Designing a nanobody against a CDI immunity protein

The binder covered a mostly helical face of its target, a CDI immunity protein domain-containing protein from Bacillales. That face mixed hydrophobic and aromatic side chains with charged ones, and was bordered by loops near both ends of the chain, which may be just one domain of the full protein. The binder was a nanobody of 117 residues, numbered here sequentially rather than by an antibody scheme. Every structure and effect on binding below was computed, so each is a plausible estimate and none is a measurement.

Target sequence: MRSKLQEKDLLEQIHFPVIAFFNTVPSSNFMRTVEQMSVGIGTGINAVDCSFPDDVEEDEEKFDGVRFSVHDEEVILNYVTFYYYLNLACKNYVDAFPDDRNELENYLSSIRKRYLH

Starting nanobody: EVQLVESGGGLVQPGGSLRLSCAASGGTISDYIMGWFRQAPGKEREFVAAIFTGNGNPAYADSVKGRFTISADNSKNTAYLQMNSLKPEDTAVYYCAKDSSVFGDDWGQGTLVTVSS

In the starting model, the nanobody's CDR1 laid Y32 against target R112 and I33 against target Y83 and L116. In CDR2, F52 met target L116 and H117, and A59 met target V80 and T81. In CDR3, V102 touched target N87, and F103 lay among target C90, K91, E105 and L108, while D99 and D105 formed salt bridges with target R112 and R101, respectively. The framework also took part, with F47 against target L11 and Y84, and E44, D62 and K65 making polar contacts near the target's N terminus. Each candidate was made from the template, meaning the best design so far, and compared with it.

Candidate 1 swapped in F52L+F103G and ended up a far weaker binder in the prediction. Leucine shrank the CDR2 side chain facing target L116 and H117, while glycine removed the CDR3 ring from among target C90, K91, E105 and L108. The variant could not be placed reliably on the target. Losing that much nonpolar surface was a plausible cause, but the two mutations could not be judged separately. The starting design remained the template.

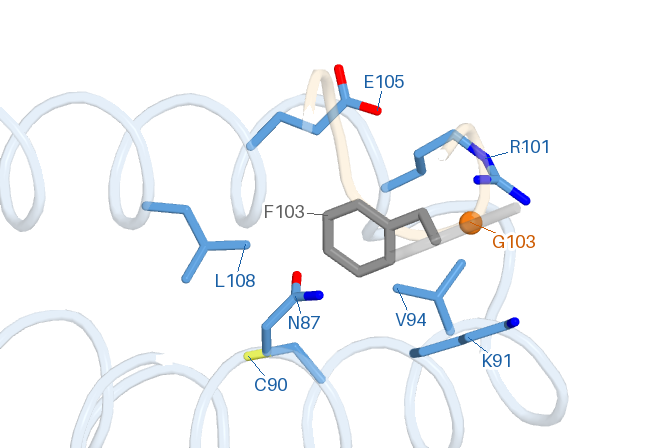
Binder mutation F103G near target C90, K91, E105 and L108, with the old side chain in gray, the new in orange and target residues in blue. These views use one predicted model apiece and draw its polar contacts as dashes; the text follows the consensus of the predictions, so the two can differ.

For candidate 2, F103M+D105R, the predicted outcome against the template was a large loss. Methionine replaced a flat, rigid ring with a flexible chain. Arginine put a positive charge where binder D105 had paired with target R101, so an attraction may have become a repulsion. No dependable bound structure emerged to test either idea, and both mutations were dropped.

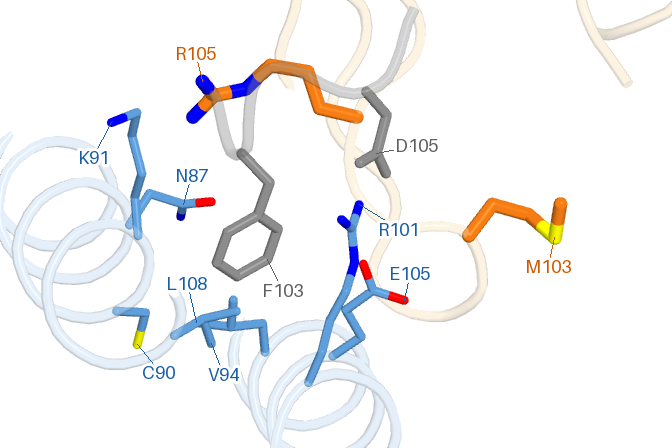
Binder mutations F103M+D105R, laid onto the template's pose, near target K91, R101, E105 and L108.

With candidate 3, V102Y+F103V, predicted binding went downward. The pair in effect moved the aromatic ring one place along CDR3, to the position that had touched target N87, and left a short valine where phenylalanine had reached target C90 and L108. The binding arrangement became uncertain. Neighboring side chains point in different directions, so the tyrosine probably could not stand in for the lost ring. The template was unchanged.

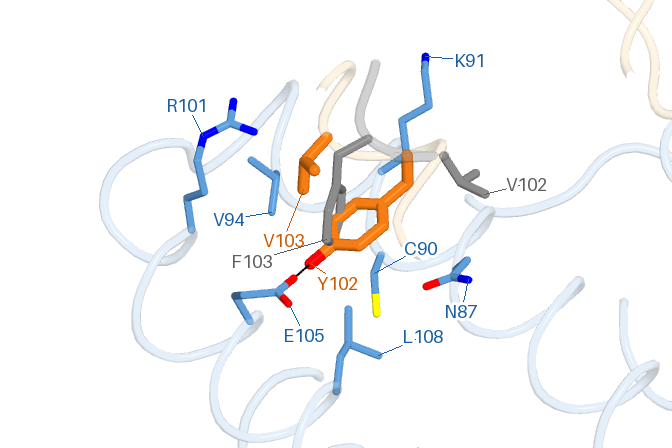
Binder mutations V102Y+F103V near target N87, C90, K91 and L108.

In candidate 4, F103Y made the nanobody bind much worse, according to the model. The only addition was a hydroxyl on the ring that had sat among target C90, K91, E105 and L108, yet the complex could no longer be modelled with confidence. A hydroxyl is costly to bury without a hydrogen-bond partner, which may have been the difficulty. Phenylalanine stayed.

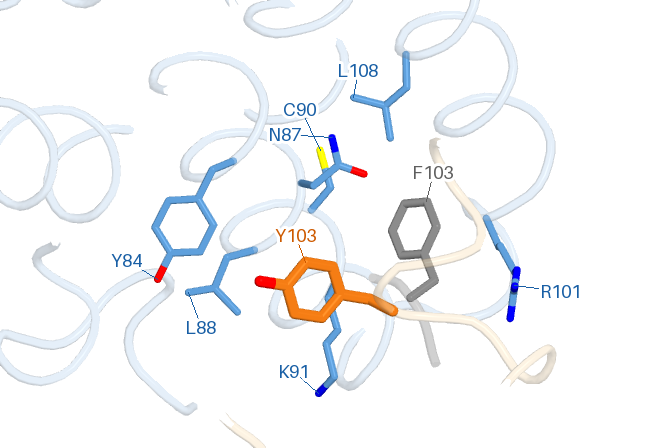
Binder mutation F103Y, laid onto the template's pose, near target N87, C90, K91 and L108.

Swapping in P58T gave candidate 5, a stronger binder by prediction. The CDR2 proline had only grazed target N78 and V80, whereas threonine made a backbone hydrogen bond to N78. Proline lacks an amide hydrogen and restricts the chain, so replacing it presumably freed the backbone to make this bond. The candidate became the template.

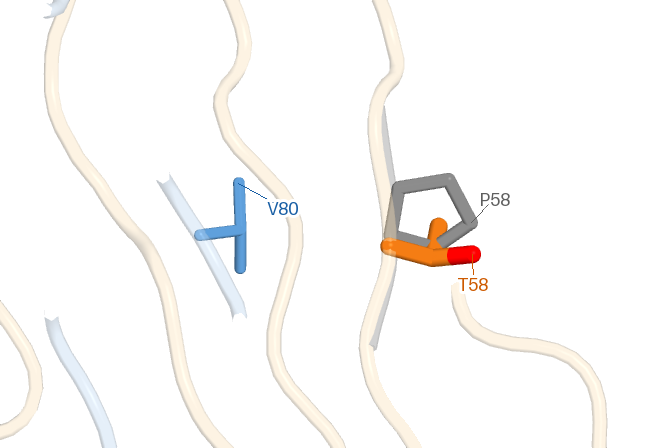
Binder mutation P58T beside target V80.

The computed outcome for candidate 6, I33L+D105L, was a loss relative to the new template. Binder residue 33 kept target Y83 but traded L116 for Y84. Binder residue 105 gave up its salt bridge to target R101 and, as leucine, merely brushed target N87. The whole nanobody shifted. Binder N55 and D99 gained hydrogen bonds to the target's L116 backbone and Y83, but binder D62 came near the like charge of target E12, and the contacts of binder Y32 with R112, F47 with Y84 and T58 with N78 disappeared. Either mutation could have driven the shift, and neither was kept.

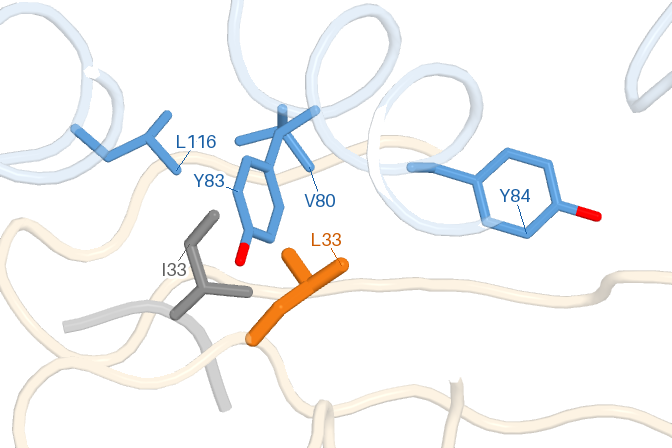
Binder mutation I33L among target V80, Y83, Y84 and L116.

Candidate 7 placed F103Y on the template carrying T58, and predicted binding moved sharply downward. This time the contacts could be read. Phenylalanine had touched target K91, V94, R101, E105 and L108; tyrosine lost E105, added C90 and kept the rest. So modest an exchange did not explain so large a fall, although an unsatisfied hydroxyl remained a possibility. The mutation was again discarded.

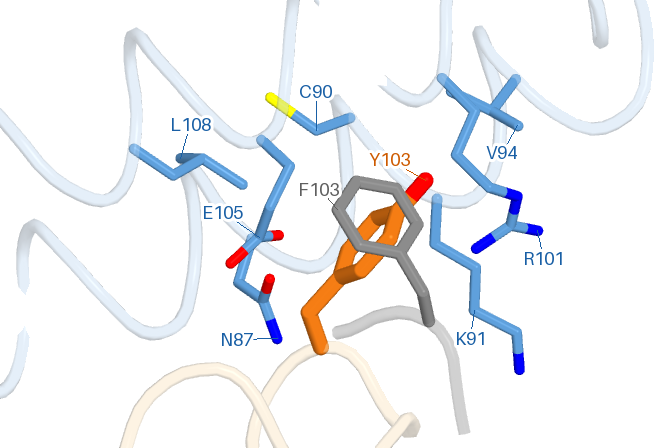
Binder mutation F103Y near target C90, K91, V94, R101, E105 and L108, with the old binder laid onto the new pose.

The mutations of candidate 8, F52H+D99R, made the nanobody a much worse binder in the model. Histidine put a more polar ring where binder F52 had rested on target L116. Arginine replaced binder D99, which had lain against target R112 and formed a salt bridge with it. No trustworthy complex was obtained. Setting one arginine opposite another was the more obvious chemical problem, though the pairing left that unproven. The template stood.

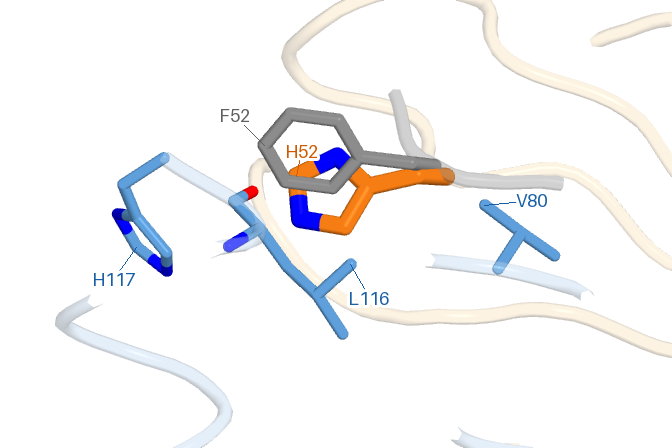
Binder mutation F52H near target V80, L116 and H117.

With D105M swapped in, candidate 9 ended up far weaker in predicted binding. Methionine could not replace the salt bridge from binder D105 to target R101, and the model found no convincing placement for the variant. Since this mutation came alone, it showed that the aspartate mattered in this template, presumably through its charge. That reading also fitted the earlier arginine and leucine variants. D105 was retained.

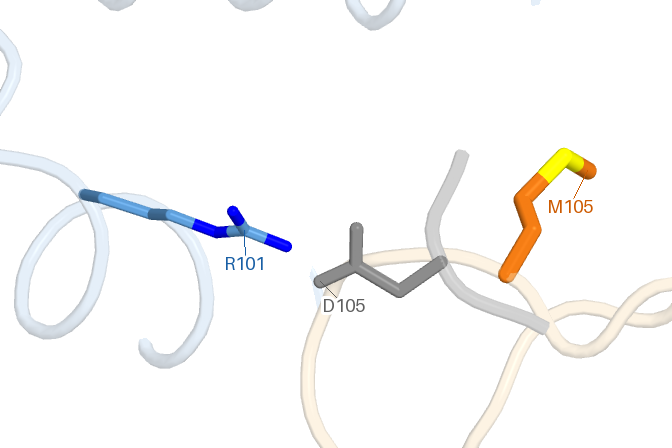
Binder mutation D105M, laid onto the template's pose, beside target R101.

For candidate 10, D31H+F103W, the predicted outcome was a gain over the template. In CDR1, aspartate had lightly touched target R112 and H117, and histidine only skimmed R112. In CDR3, tryptophan kept the contacts with target K91, V94, R101, E105 and L108 and added C90. Its broader ring probably covered more of this patch, where the long stems of charged side chains supply nonpolar surface. Tyrosine had also reached C90, however, so that contact alone was no explanation, and a contribution from H31 could not be excluded. Both mutations entered the template.

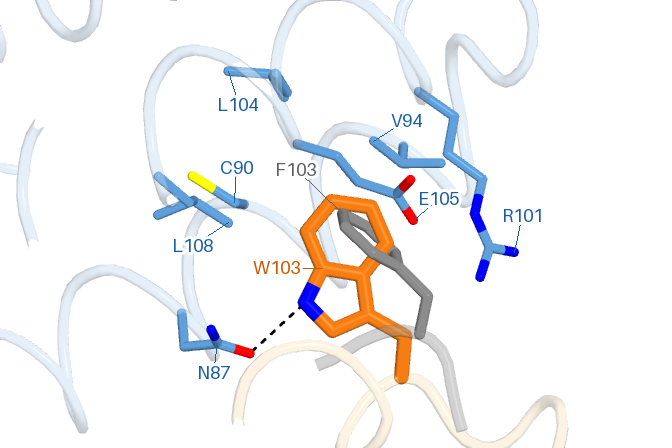
Binder mutation F103W among target C90, V94, R101, L104, E105 and L108.

Candidate 11 carried F52N+N57E, and the direction of predicted binding was upward. Asparagine gave up the phenylalanine's close fit against target L116 and H117, retaining only slight contact with V80 and L116. Glutamate, longer than the asparagine it replaced at binder position 57, settled against target N78 and V80. Elsewhere, binder H31 and S100 gained backbone hydrogen bonds to target H117 and N87, respectively, while binder W103 lost target L108. The benefit may have come from this wider resettling, and neither mutation could be credited alone. Both were carried forward, showing that position 52 did not have to be aromatic.

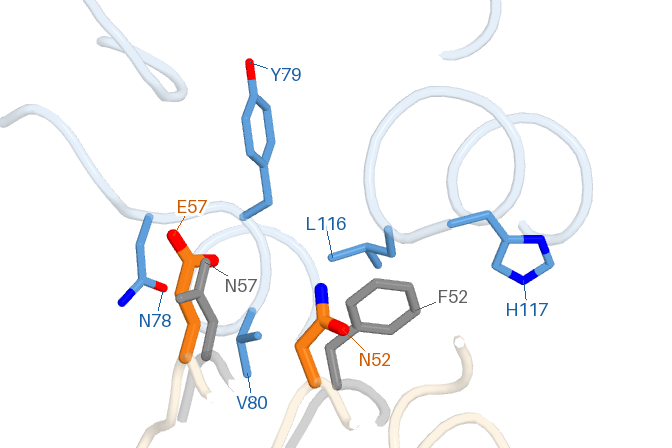
Binder mutations F52N+N57E near target N78, Y79, V80, L116 and H117.

In candidate 12, N52Q+V102I left the nanobody binding about as well as the template, by prediction. The longer glutamine lay against target V80 and L116 and hydrogen bonded to the L116 backbone. Isoleucine kept target K91 and exchanged N87 for L88. Binder W103 also gained a hydrogen bond to target N87 and contact with L104 and L108. The added contacts brought no clear advantage, for reasons the structure did not reveal, and the template was kept.

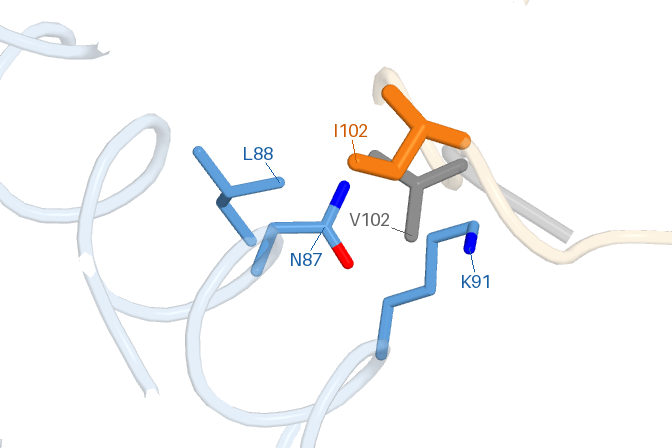
Binder mutation V102I near target N87, L88 and K91.

Swapping in E57Y made candidate 13 a weaker predicted binder. Tyrosine still touched target N78 but no longer V80. Binder V102 gained target L88, and W103 gained L104 and a hydrogen bond to the N87 backbone, but the salt bridge from binder E44 to target K8 and the bond from binder S100 to N87 were lost. The bulky ring may have fitted this edge less well than a flexible glutamate and nudged the nanobody. E57 stayed.

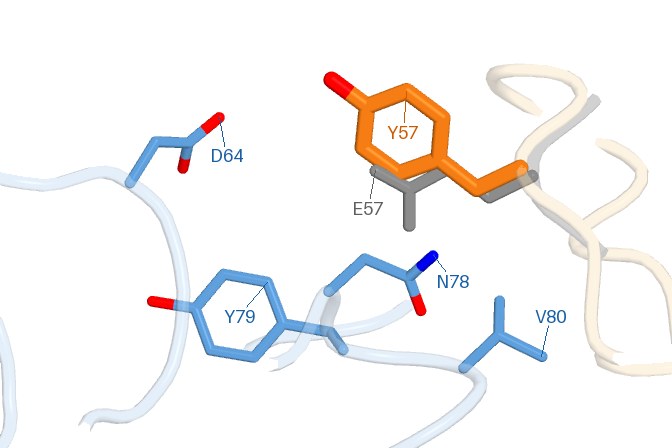
Binder mutation E57Y near target D64, N78, Y79 and V80.

The modelled outcome for candidate 14, I33L, was a gain. Isoleucine had touched target Y83 and L116, while leucine touched V80 and Y83. Leucine is equally large and hydrophobic but branches farther from the backbone, which apparently suited this spot. The result suggested that D105L had been the liability in candidate 6, although the template had changed in between. L33 joined the template.

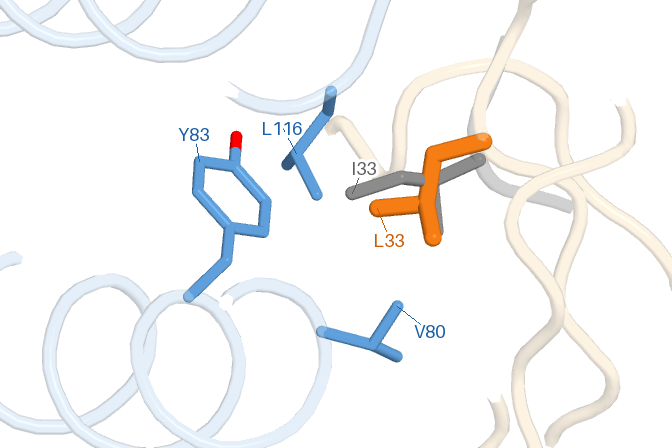
Binder mutation I33L among target V80, Y83 and L116.

For candidate 15, S101F, predicted binding moved in no clear direction. The CDR3 serine had made no lasting contact with the target. Phenylalanine reached target Y83, but binder V102 lost its contact with target N87. The two effects may have cancelled, and the serine was retained.

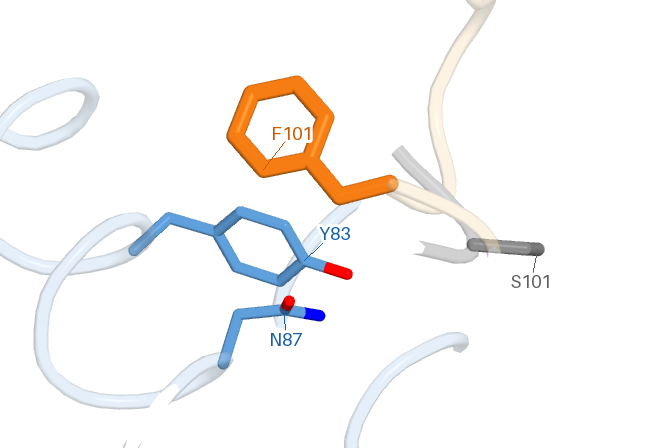
Binder mutation S101F near target Y83 and N87.

In candidate 16, V102I on its own made no real difference to predicted binding. Valine had rested against target N87; isoleucine made a backbone hydrogen bond to that residue and reached target K91. Meanwhile binder N52 lost the hydrogen bond it made in this template to the target's L116 backbone. As in candidate 12, the position seemed to tolerate an extra carbon without profiting from it. The template did not change.

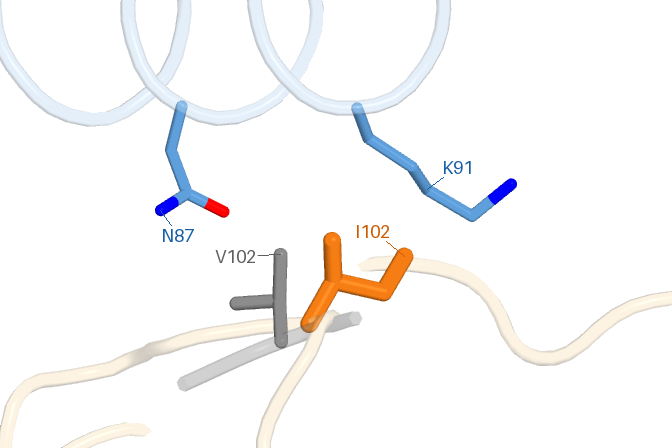
Binder mutation V102I beside target N87 and K91.

With T58S+D99R swapped in, candidate 17 ended up a far weaker binder in the model. Serine preserved the backbone hydrogen bond to target N78. Arginine still lay against target R112, but the salt bridge had become a meeting of positive charges, and a new contact between binder H31 and target H117 did not compensate. Charge reversal was the likely cause, consistent with candidate 8, though D99R was never tried alone. Neither mutation was adopted.

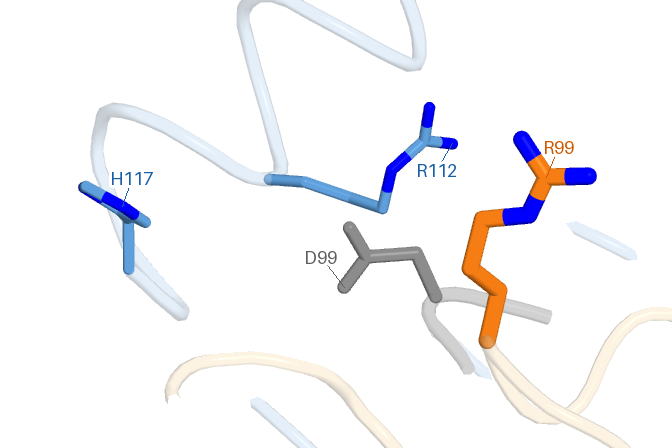
Binder mutation D99R near target R112 and H117.

The best design overall was candidate 14, which carried D31H+I33L+F52N+N57E+P58T+F103W. It was predicted to bind far better than the starting nanobody, and its interface was modelled with confidence.

Final nanobody: EVQLVESGGGLVQPGGSLRLSCAASGGTISHYLMGWFRQAPGKEREFVAAINTGNGETAYADSVKGRFTISADNSKNTAYLQMNSLKPEDTAVYYCAKDSSVWGDDWGQGTLVTVSS

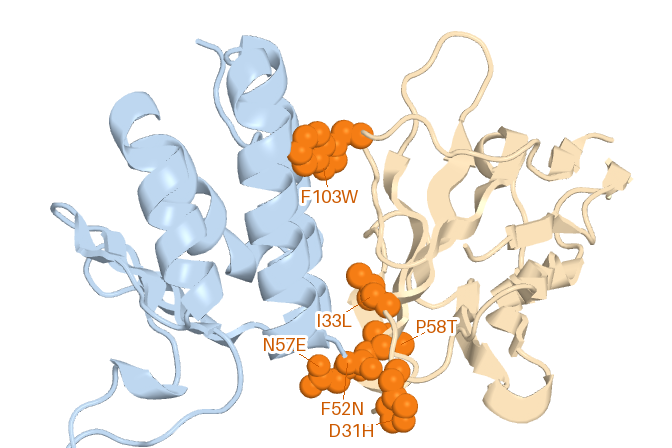
The whole final complex, with the target in pale blue, the binder in pale orange and the side chains that differ from the start as orange spheres.

The predictions favored a large aromatic side chain at binder position 103, facing target K91, V94, R101, E105 and L108, with tryptophan in the best design. They also favored keeping aspartate at binder position 99, opposite target R112, and at 105, although the latter's salt bridge to target R101 was not evident in the final model. Binder position 102 accepted valine or isoleucine, beside the backbone hydrogen bond from binder S100 to target N87.

Around target V80 and Y83, the preferred binder had leucine at 33 and a compact polar residue at 52 that could bond to the target's L116 backbone. It had glutamate at 57, despite the like charge of target D64 nearby, and a residue at 58 whose backbone was free to bond to target N78. Binder Y32, F47, A59 and K65 stayed in the interface but were never varied. The changes to avoid, as far as the predictions showed, were tyrosine at binder position 103 or 57, removal of the charge at 105 and, on the evidence of paired mutations only, a nonaromatic residue at 103 or a positive charge facing either target arginine.